# A nanobody against the enamine deaminase RidA

The starting design was a nanobody of 116 residues, seated against a helical face and a neighbouring loop of the enamine deaminase RidA from Alphaproteobacteria. All structures and outcomes here came from computation, and none was confirmed by experiment.

Target sequence: MTDMITRMNPPSLPDTTAIGYAQISVAEPGRMAFVSGQVASAEAVEIGFDAQVADVMAKAAAALEALDATPADIVMARVYVVDLDQARLGATVERFNAFCNGATPSLTGVGVAALAGPGLLIEMELQVRLRT

Starting nanobody: QVQLVESGGGLVRTGGSLRLSCAASGSISGIFSMKWYRQAPGLQREWIATIFMKNYIFYASSVEGRFTGSRENEETVYLYLNNLEPEDTAVYYCEVFLVRSDEYYWGQGTQVTVSS

Predicted starting complex, target first:
């Protein structure tokens, strides 16, 4: 099966393969799906940041299932984290890579002042290139 | 079944240095990251560093510049503790993340004691 997305890590950019994302993703022409930012359930909010990350990844997986897609079809993920530090960034990258199951989509992680709901600490949106 | 063994702890004077090691064994395919934490008596566990492959490393601000991580291979990491102060006295723990199973495993810890 031919991949519809080519991942590039040119030597002129930092090597990010150790943390599991591609510097560039080139999608062949086709239908694109835009997944709204997914946030944690109230239950995960009560537990803490790591539970919120796991819940966000589960919701991203549910969105891909609804699209009949897999993480290999993700072109770009953007992650928004309240009070981002290197501990939270590392935990996010760990769970993101488990979710991606060998795929290496392009990734942006950014710290934000707040998310749209009490206690929310992480949100993830996706851009997905559909196979059909 | 994954086992983690930390070593290299001990008693050292203020300003001294130690090298801690963490070695993973067992069914260890797919170790993505190895982390260092410490816990002083009566305090919460504190994250110190996350060490990815190719020595891509995140540090806690409290130790940046004094502690240096390194990764020898998929199963083994080091933490070089320099310019130690009594406040660095703690049990130092290693944690691994197995990306294929989305699971974390902890070691038993190694004691570091810094005397005045």

Numbering runs sequentially along each chain, without an antibody scheme. The binder's S33, K35 and Y104 made polar contacts with the target's E94, with F32 and F97 packed alongside. CDR2 stretched from the target's loop at D15 to I19 across to its helical Q86, where framework W47 also rested. CDR3 lay over the target's R95, N97 and A98.

Each candidate was built on the best design so far, which we will call the baseline, and compared with it. Edits always refer to the binder.

## CDR2, CDR3 and the target's R95

Following M53P in CDR2 and D102N in CDR3, the complex was predicted to be more stable. D102 had formed a salt bridge with the target's R95. The neutral amide of N102 hydrogen-bonded to that residue instead, with a backbone hydrogen bond as well, and the binder's Y104 gained packing there. Proline, like methionine, only grazed the target's A18, though it may have stiffened the loop. Either edit could have helped, and both entered the baseline.

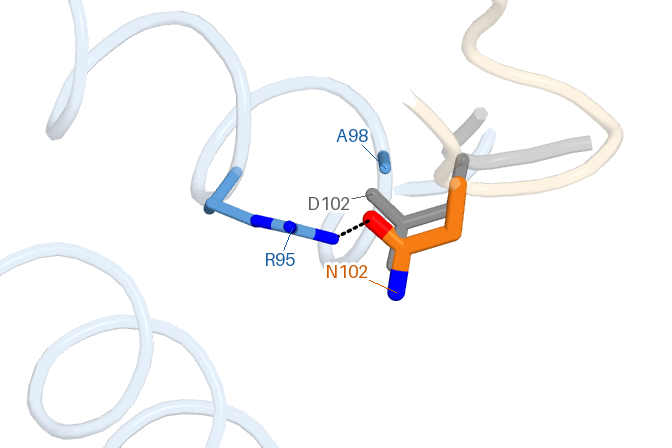
D102N beside the target's R95 and A98, with the old side chain gray, the new one orange and target residues blue. Only one of the repeated predictions is pictured each time, with dashes for its possible hydrogen bonds; a bond that most other predictions lack is treated as absent in the text.

## CDR1 and CDR2, between the target's loop and helices

Under S33W in CDR1 and Y56V in CDR2, predicted affinity moved sharply downward. Tryptophan still lay against the target's E94 but lost serine's hydrogen bond, while valine kept touching the target's I19. The binder's F32 and F58 shed some packing, and new hydrogen bonds from its T50 and E64 did not compensate. A bulky ring in a small polar slot may have disturbed the fit. The baseline stood.

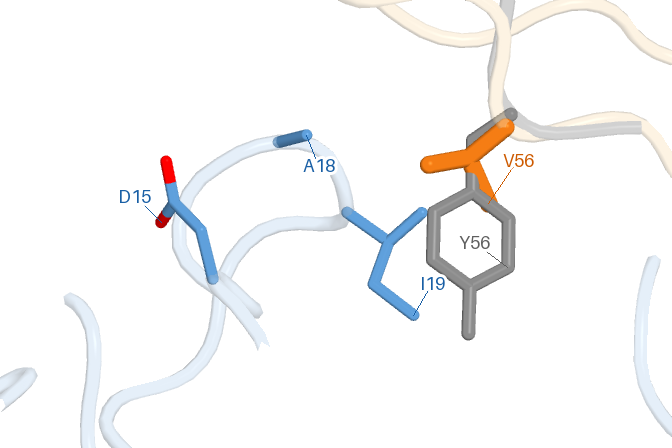
Y56V near the target's D15, A18 and I19.

What happened with S29D and F32L, both in CDR1, was that predicted binding went up. Position 29 had no lasting target contact in either form. Leucine held on to the target's E94 and N97 but gave up I19 and V93, while the binder's F52 gained packing on E94. Perhaps the smaller side chain let its neighbour settle, though the contacts could not apportion credit. Both edits were carried forward.

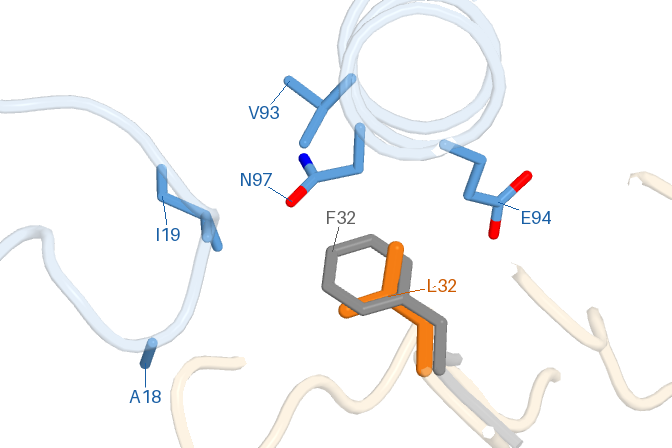
F32L among the target's A18, I19, V93, E94 and N97.

Relative to the baseline, K54E and F58R in CDR2 gave a far poorer predicted binder, with no reliable placement on the target. K54 had made a salt bridge with the target's D15 and a hydrogen bond to T17, and F58 had covered Q86, L89 and G90. Facing an aspartate with another acid and putting charge on a largely nonpolar patch were both plausible causes. We return to the baseline.

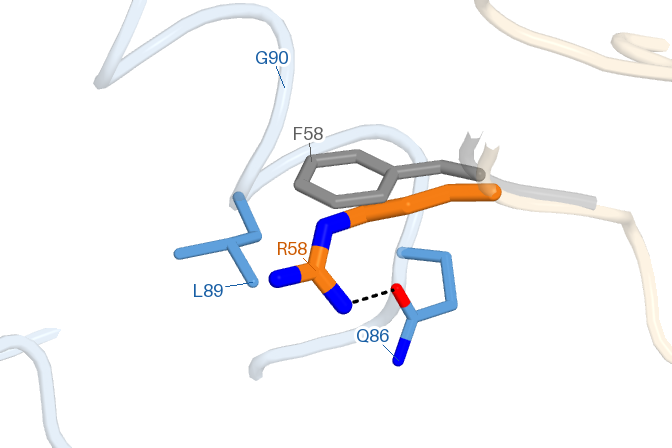
F58R beside the target's Q86, L89 and G90.

Following F52N and Y56V in CDR2, the modelled complex was much less stable, and its arrangement became uncertain. F52 had spanned the target's I19, G90, V93 and E94, and Y56 had covered A18 and I19. Removing both rings probably stripped away much of the hydrophobic packing here. Neither edit was kept.

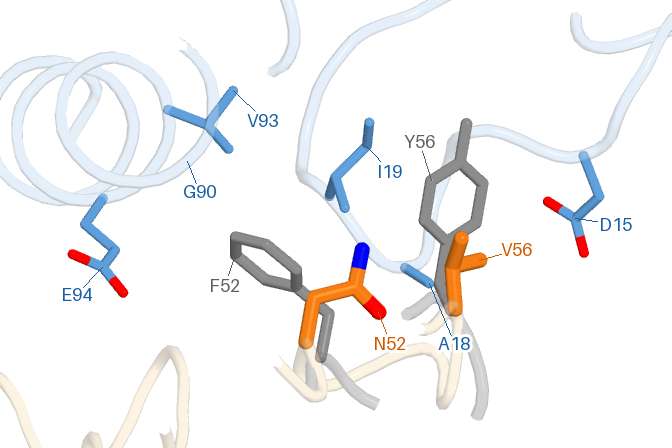
F52N and Y56V, laid onto the earlier design's pose, near the target's A18, I19, G90, V93 and E94.

## CDR1 and CDR3, around the target's E94

Under I28V and M34F in CDR1, predicted affinity moved upward. Neither position touched the target consistently, before or after, so contacts did not explain the result. One possibility is that altered packing within the nanobody supported the nearby binding residues. This candidate became the baseline.

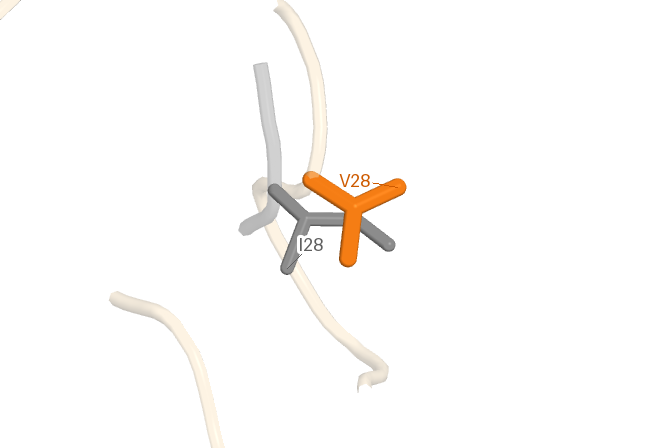
I28V, with no target residue close enough to be drawn.

With S33D in CDR1 and V99Q in CDR3, predicted binding went down steeply, and no trustworthy bound structure emerged. Serine had hydrogen-bonded to the target's E94, which an aspartate would be expected to repel. Glutamine meanwhile replaced a compact nonpolar group that had rested on the target's N97 and A98. The pair was discarded.

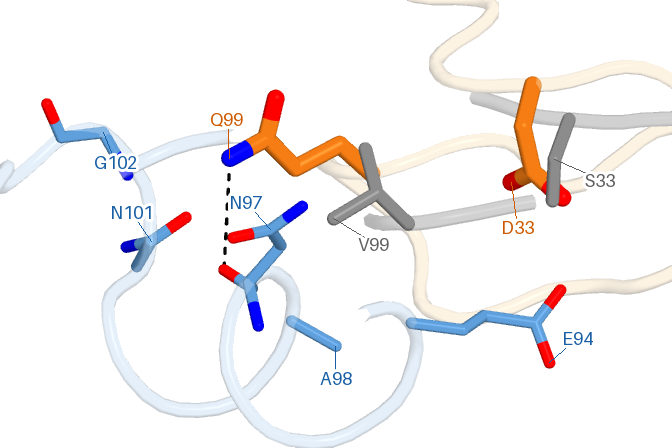
S33D and V99Q near the target's E94, N97 and A98.

Relative to the baseline, F52W in CDR2 and V99L in CDR3 made the nanobody a poorer predicted binder. Leucine kept valine's partners, but tryptophan lost the target's G90. The binder's F58 came off L89 and G90, and its K54 lost the hydrogen bond to T17, although its Y56 gained one to the backbone of the target's D15. The extra bulk may have nudged CDR2 out of place. The baseline was unchanged.

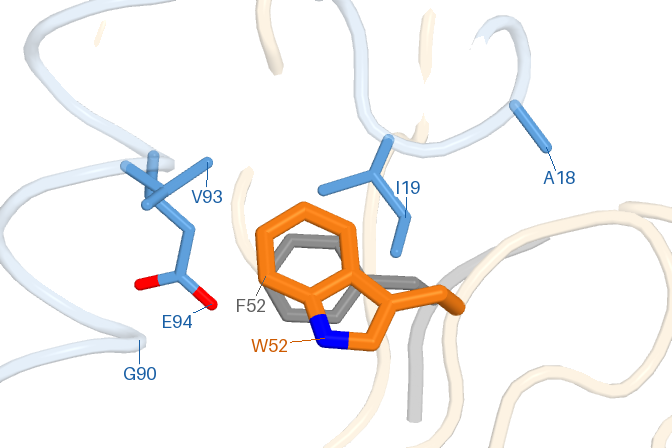
F52W among the target's A18, I19, G90, V93 and E94.

Following L32G and S33N in CDR1, the complex was predicted to be far less stable and could not be modelled with confidence. Glycine removed the side chain that had lain against the target's E94 and N97, and may have loosened the loop. Asparagine can donate hydrogen bonds, but perhaps not with the geometry serine had offered E94. Both edits were dropped.

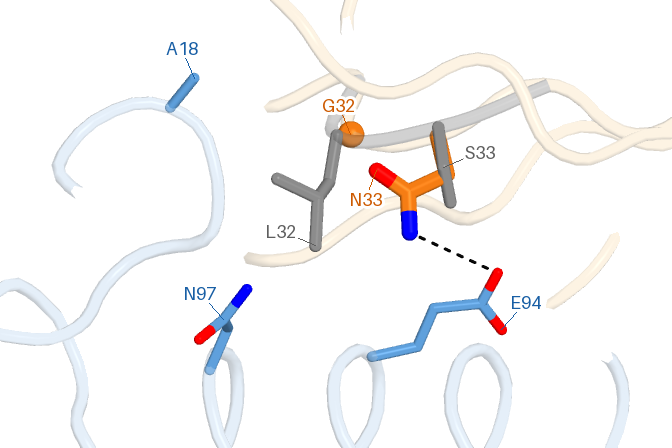
L32G and S33N near the target's A18, E94 and N97.

## CDR2 and the target's Q86, L89 and G90

Under F58G and Y59I in CDR2, predicted affinity fell a long way. Isoleucine preserved the backbone hydrogen bond that tyrosine had made to the target's Q86. Glycine, however, only brushed Q86 and left L89 and G90 uncovered. The binder's K54 also lost its hydrogen bond to T17, and its F97 came off R95. The missing ring seemed the likelier cause, and the baseline stayed.

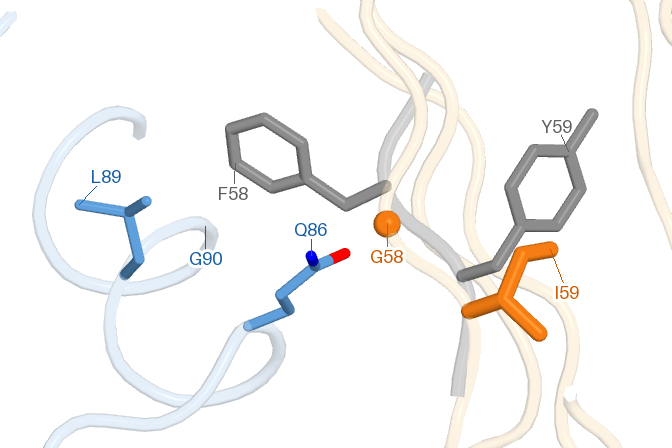
F58G and Y59I beside the target's Q86, L89 and G90.

What happened with D29N in CDR1 and F58W in CDR2 was that predicted binding went down heavily. Position 29 still had no regular partner on the target, and tryptophan covered the same residues as phenylalanine. Yet the binder's F52 lost the target's G90 and E94, and its Y56 lost A18. The wider ring may have crowded them, though the lost charge at 29 could also have mattered. Neither edit went forward.

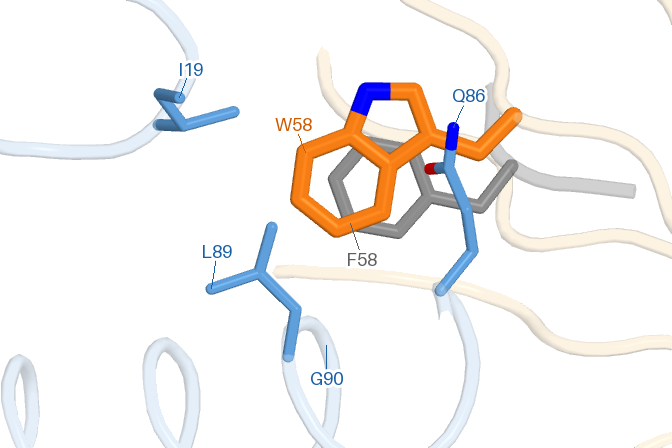
F58W near the target's I19, Q86, L89 and G90.

Relative to the baseline, L32F in CDR1 with F58W in CDR2 gave a poorer predicted binder. Both larger rings reached the target's I19, and F32 regained V93, but the binder's F52 lost G90, V93 and E94. The binder's own E95 also came close to the target's like-charged E94. F52 had now lost packing in both candidates carrying W58, suggesting competition for space. This pair was set aside too.

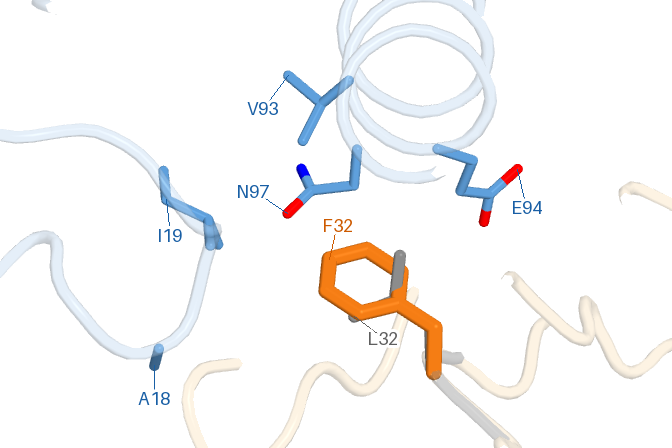
L32F among the target's A18, I19, V93, E94 and N97.

## CDR3 and the target's A98

Following V99Y and N102Y in CDR3, the modelled complex was much less stable. Y99 kept the target's A98 but lost N97. Y102 exchanged asparagine's hydrogen bonds with R95 for packing there and a hydrogen bond to the backbone of the target's F99. Elsewhere, the binder's Y104 left E94 and its Y59 lost the backbone bond to Q86. The large rings may have shifted the whole binder, and they were not retained.

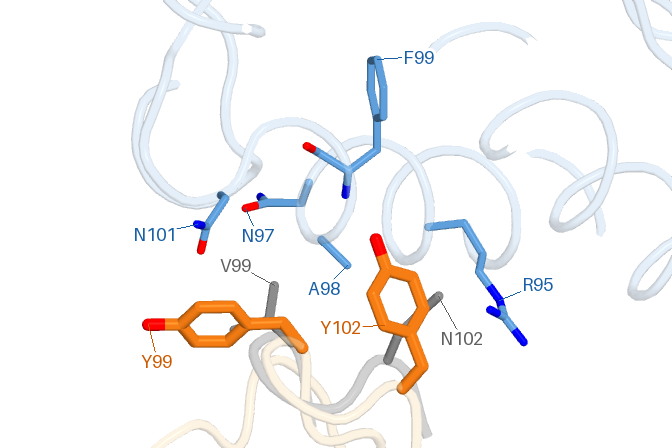
V99Y and N102Y near the target's R95, N97, A98 and F99.

## The binder's side chains facing E94

Under S33M in CDR1 and Y59F in CDR2, predicted affinity dropped sharply, leaving no dependable binding geometry. Methionine had no hydroxyl to offer the target's E94. Y59 had bonded to the target's Q86 through the backbone, which phenylalanine could in principle preserve. Suspicion therefore fell mainly on position 33, and the baseline held.

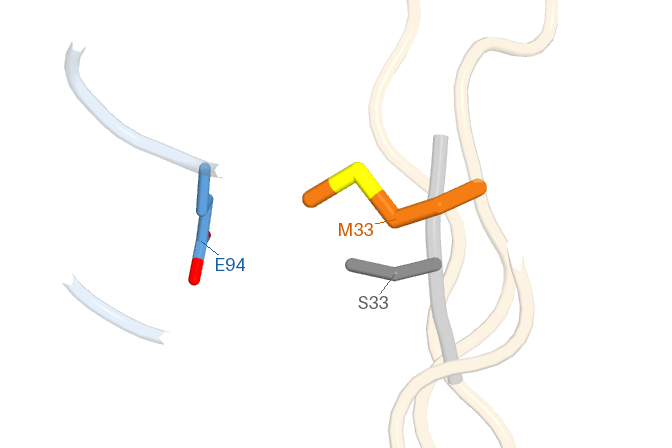
S33M beside the target's E94.

With T50K and Y56M in CDR2, predicted binding went far down, and the nanobody's position was again unresolved. T50 had only skimmed the target's E94. A lysine might seem a natural partner, but the binder's K35 already paired with that acid, and room may have been short. Methionine also replaced the flat ring over the target's A18 and I19. Neither edit was adopted.

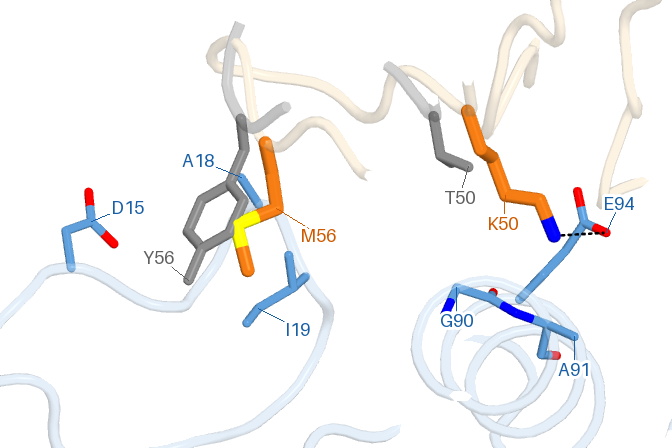
T50K and Y56M near the target's A18, I19, G90, A91 and E94.

Relative to the baseline, K35H in CDR1 and Y104R in CDR3 produced a far poorer predicted binder, without a convincing docked structure. Histidine, shorter and mostly neutral, was unlikely to maintain lysine's salt bridge with the target's E94. Arginine could pair with that acid, but it replaced a tyrosine that had both hydrogen-bonded to E94 and packed on the target's positive R95. The baseline remained.

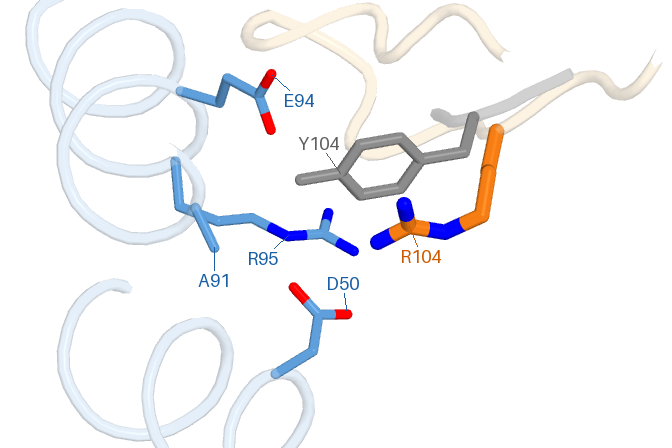
K35H's partner edit Y104R, laid onto the earlier design's pose, near the target's D50, A91, E94 and R95.

Following L32F in CDR1 and R100N in CDR3, the complex was predicted to be about equally stable. Phenylalanine again reached the target's I19 and V93, while the binder's F52 lost E94 and its Y56 lost A18. Position 100 made no persistent contact either way. The gains and losses may have cancelled, which cautions against crediting leucine alone for the earlier improvement. The baseline was kept.

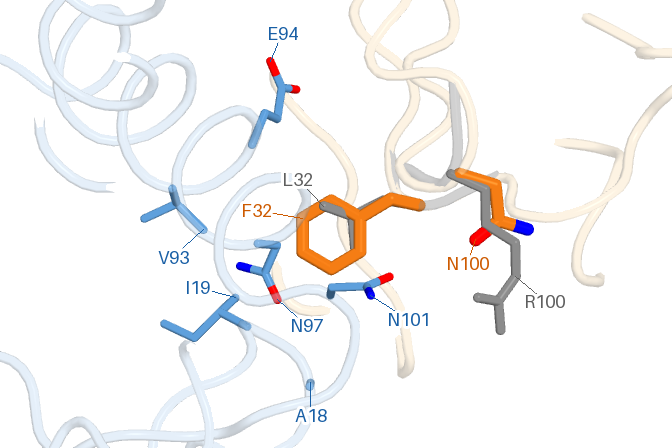
L32F and R100N near the target's I19, V93, E94, N97 and N101.

## The interface as a whole

The best design carried I28V, S29D, F32L, M34F, M53P and D102N. It was predicted to bind far better than the start, with a confidently modelled interface.

Final nanobody: QVQLVESGGGLVRTGGSLRLSCAASGSVDGILSFKWYRQAPGLQREWIATIFPKNYIFYASSVEGRFTGSRENEETVYLYLNNLEPEDTAVYYCEVFLVRSNEYYWGQGTQVTVSS

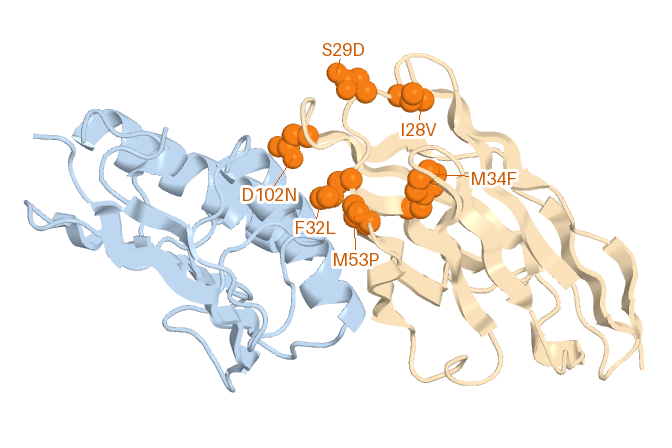
The final complex, with the target pale blue, the binder pale orange and side chains that differ from the start as orange spheres.

So what did this target want? Since edits came in pairs, each preference is an inference. The predictions favored surrounding the target's E94 with the binder's small hydroxyl at S33, positive charge at K35 and hydrogen-bonding ring at Y104. They favored phenylalanines at binder positions 52 and 58 over the target's I19, L89, G90 and V93, with Y56 covering the loop and K54 meeting D15. Toward the target's R95 and A98, compact V99 and the neutral amide of N102 fared well, while binder position 32 accepted leucine or phenylalanine.

The predictions went against candidates that replaced S33, put acids opposite the target's D15 or E94, removed the CDR2 rings or enlarged them to tryptophan, or added bulk at binder positions 99 and 102. They favored keeping that contact core intact and making modest edits around its edge.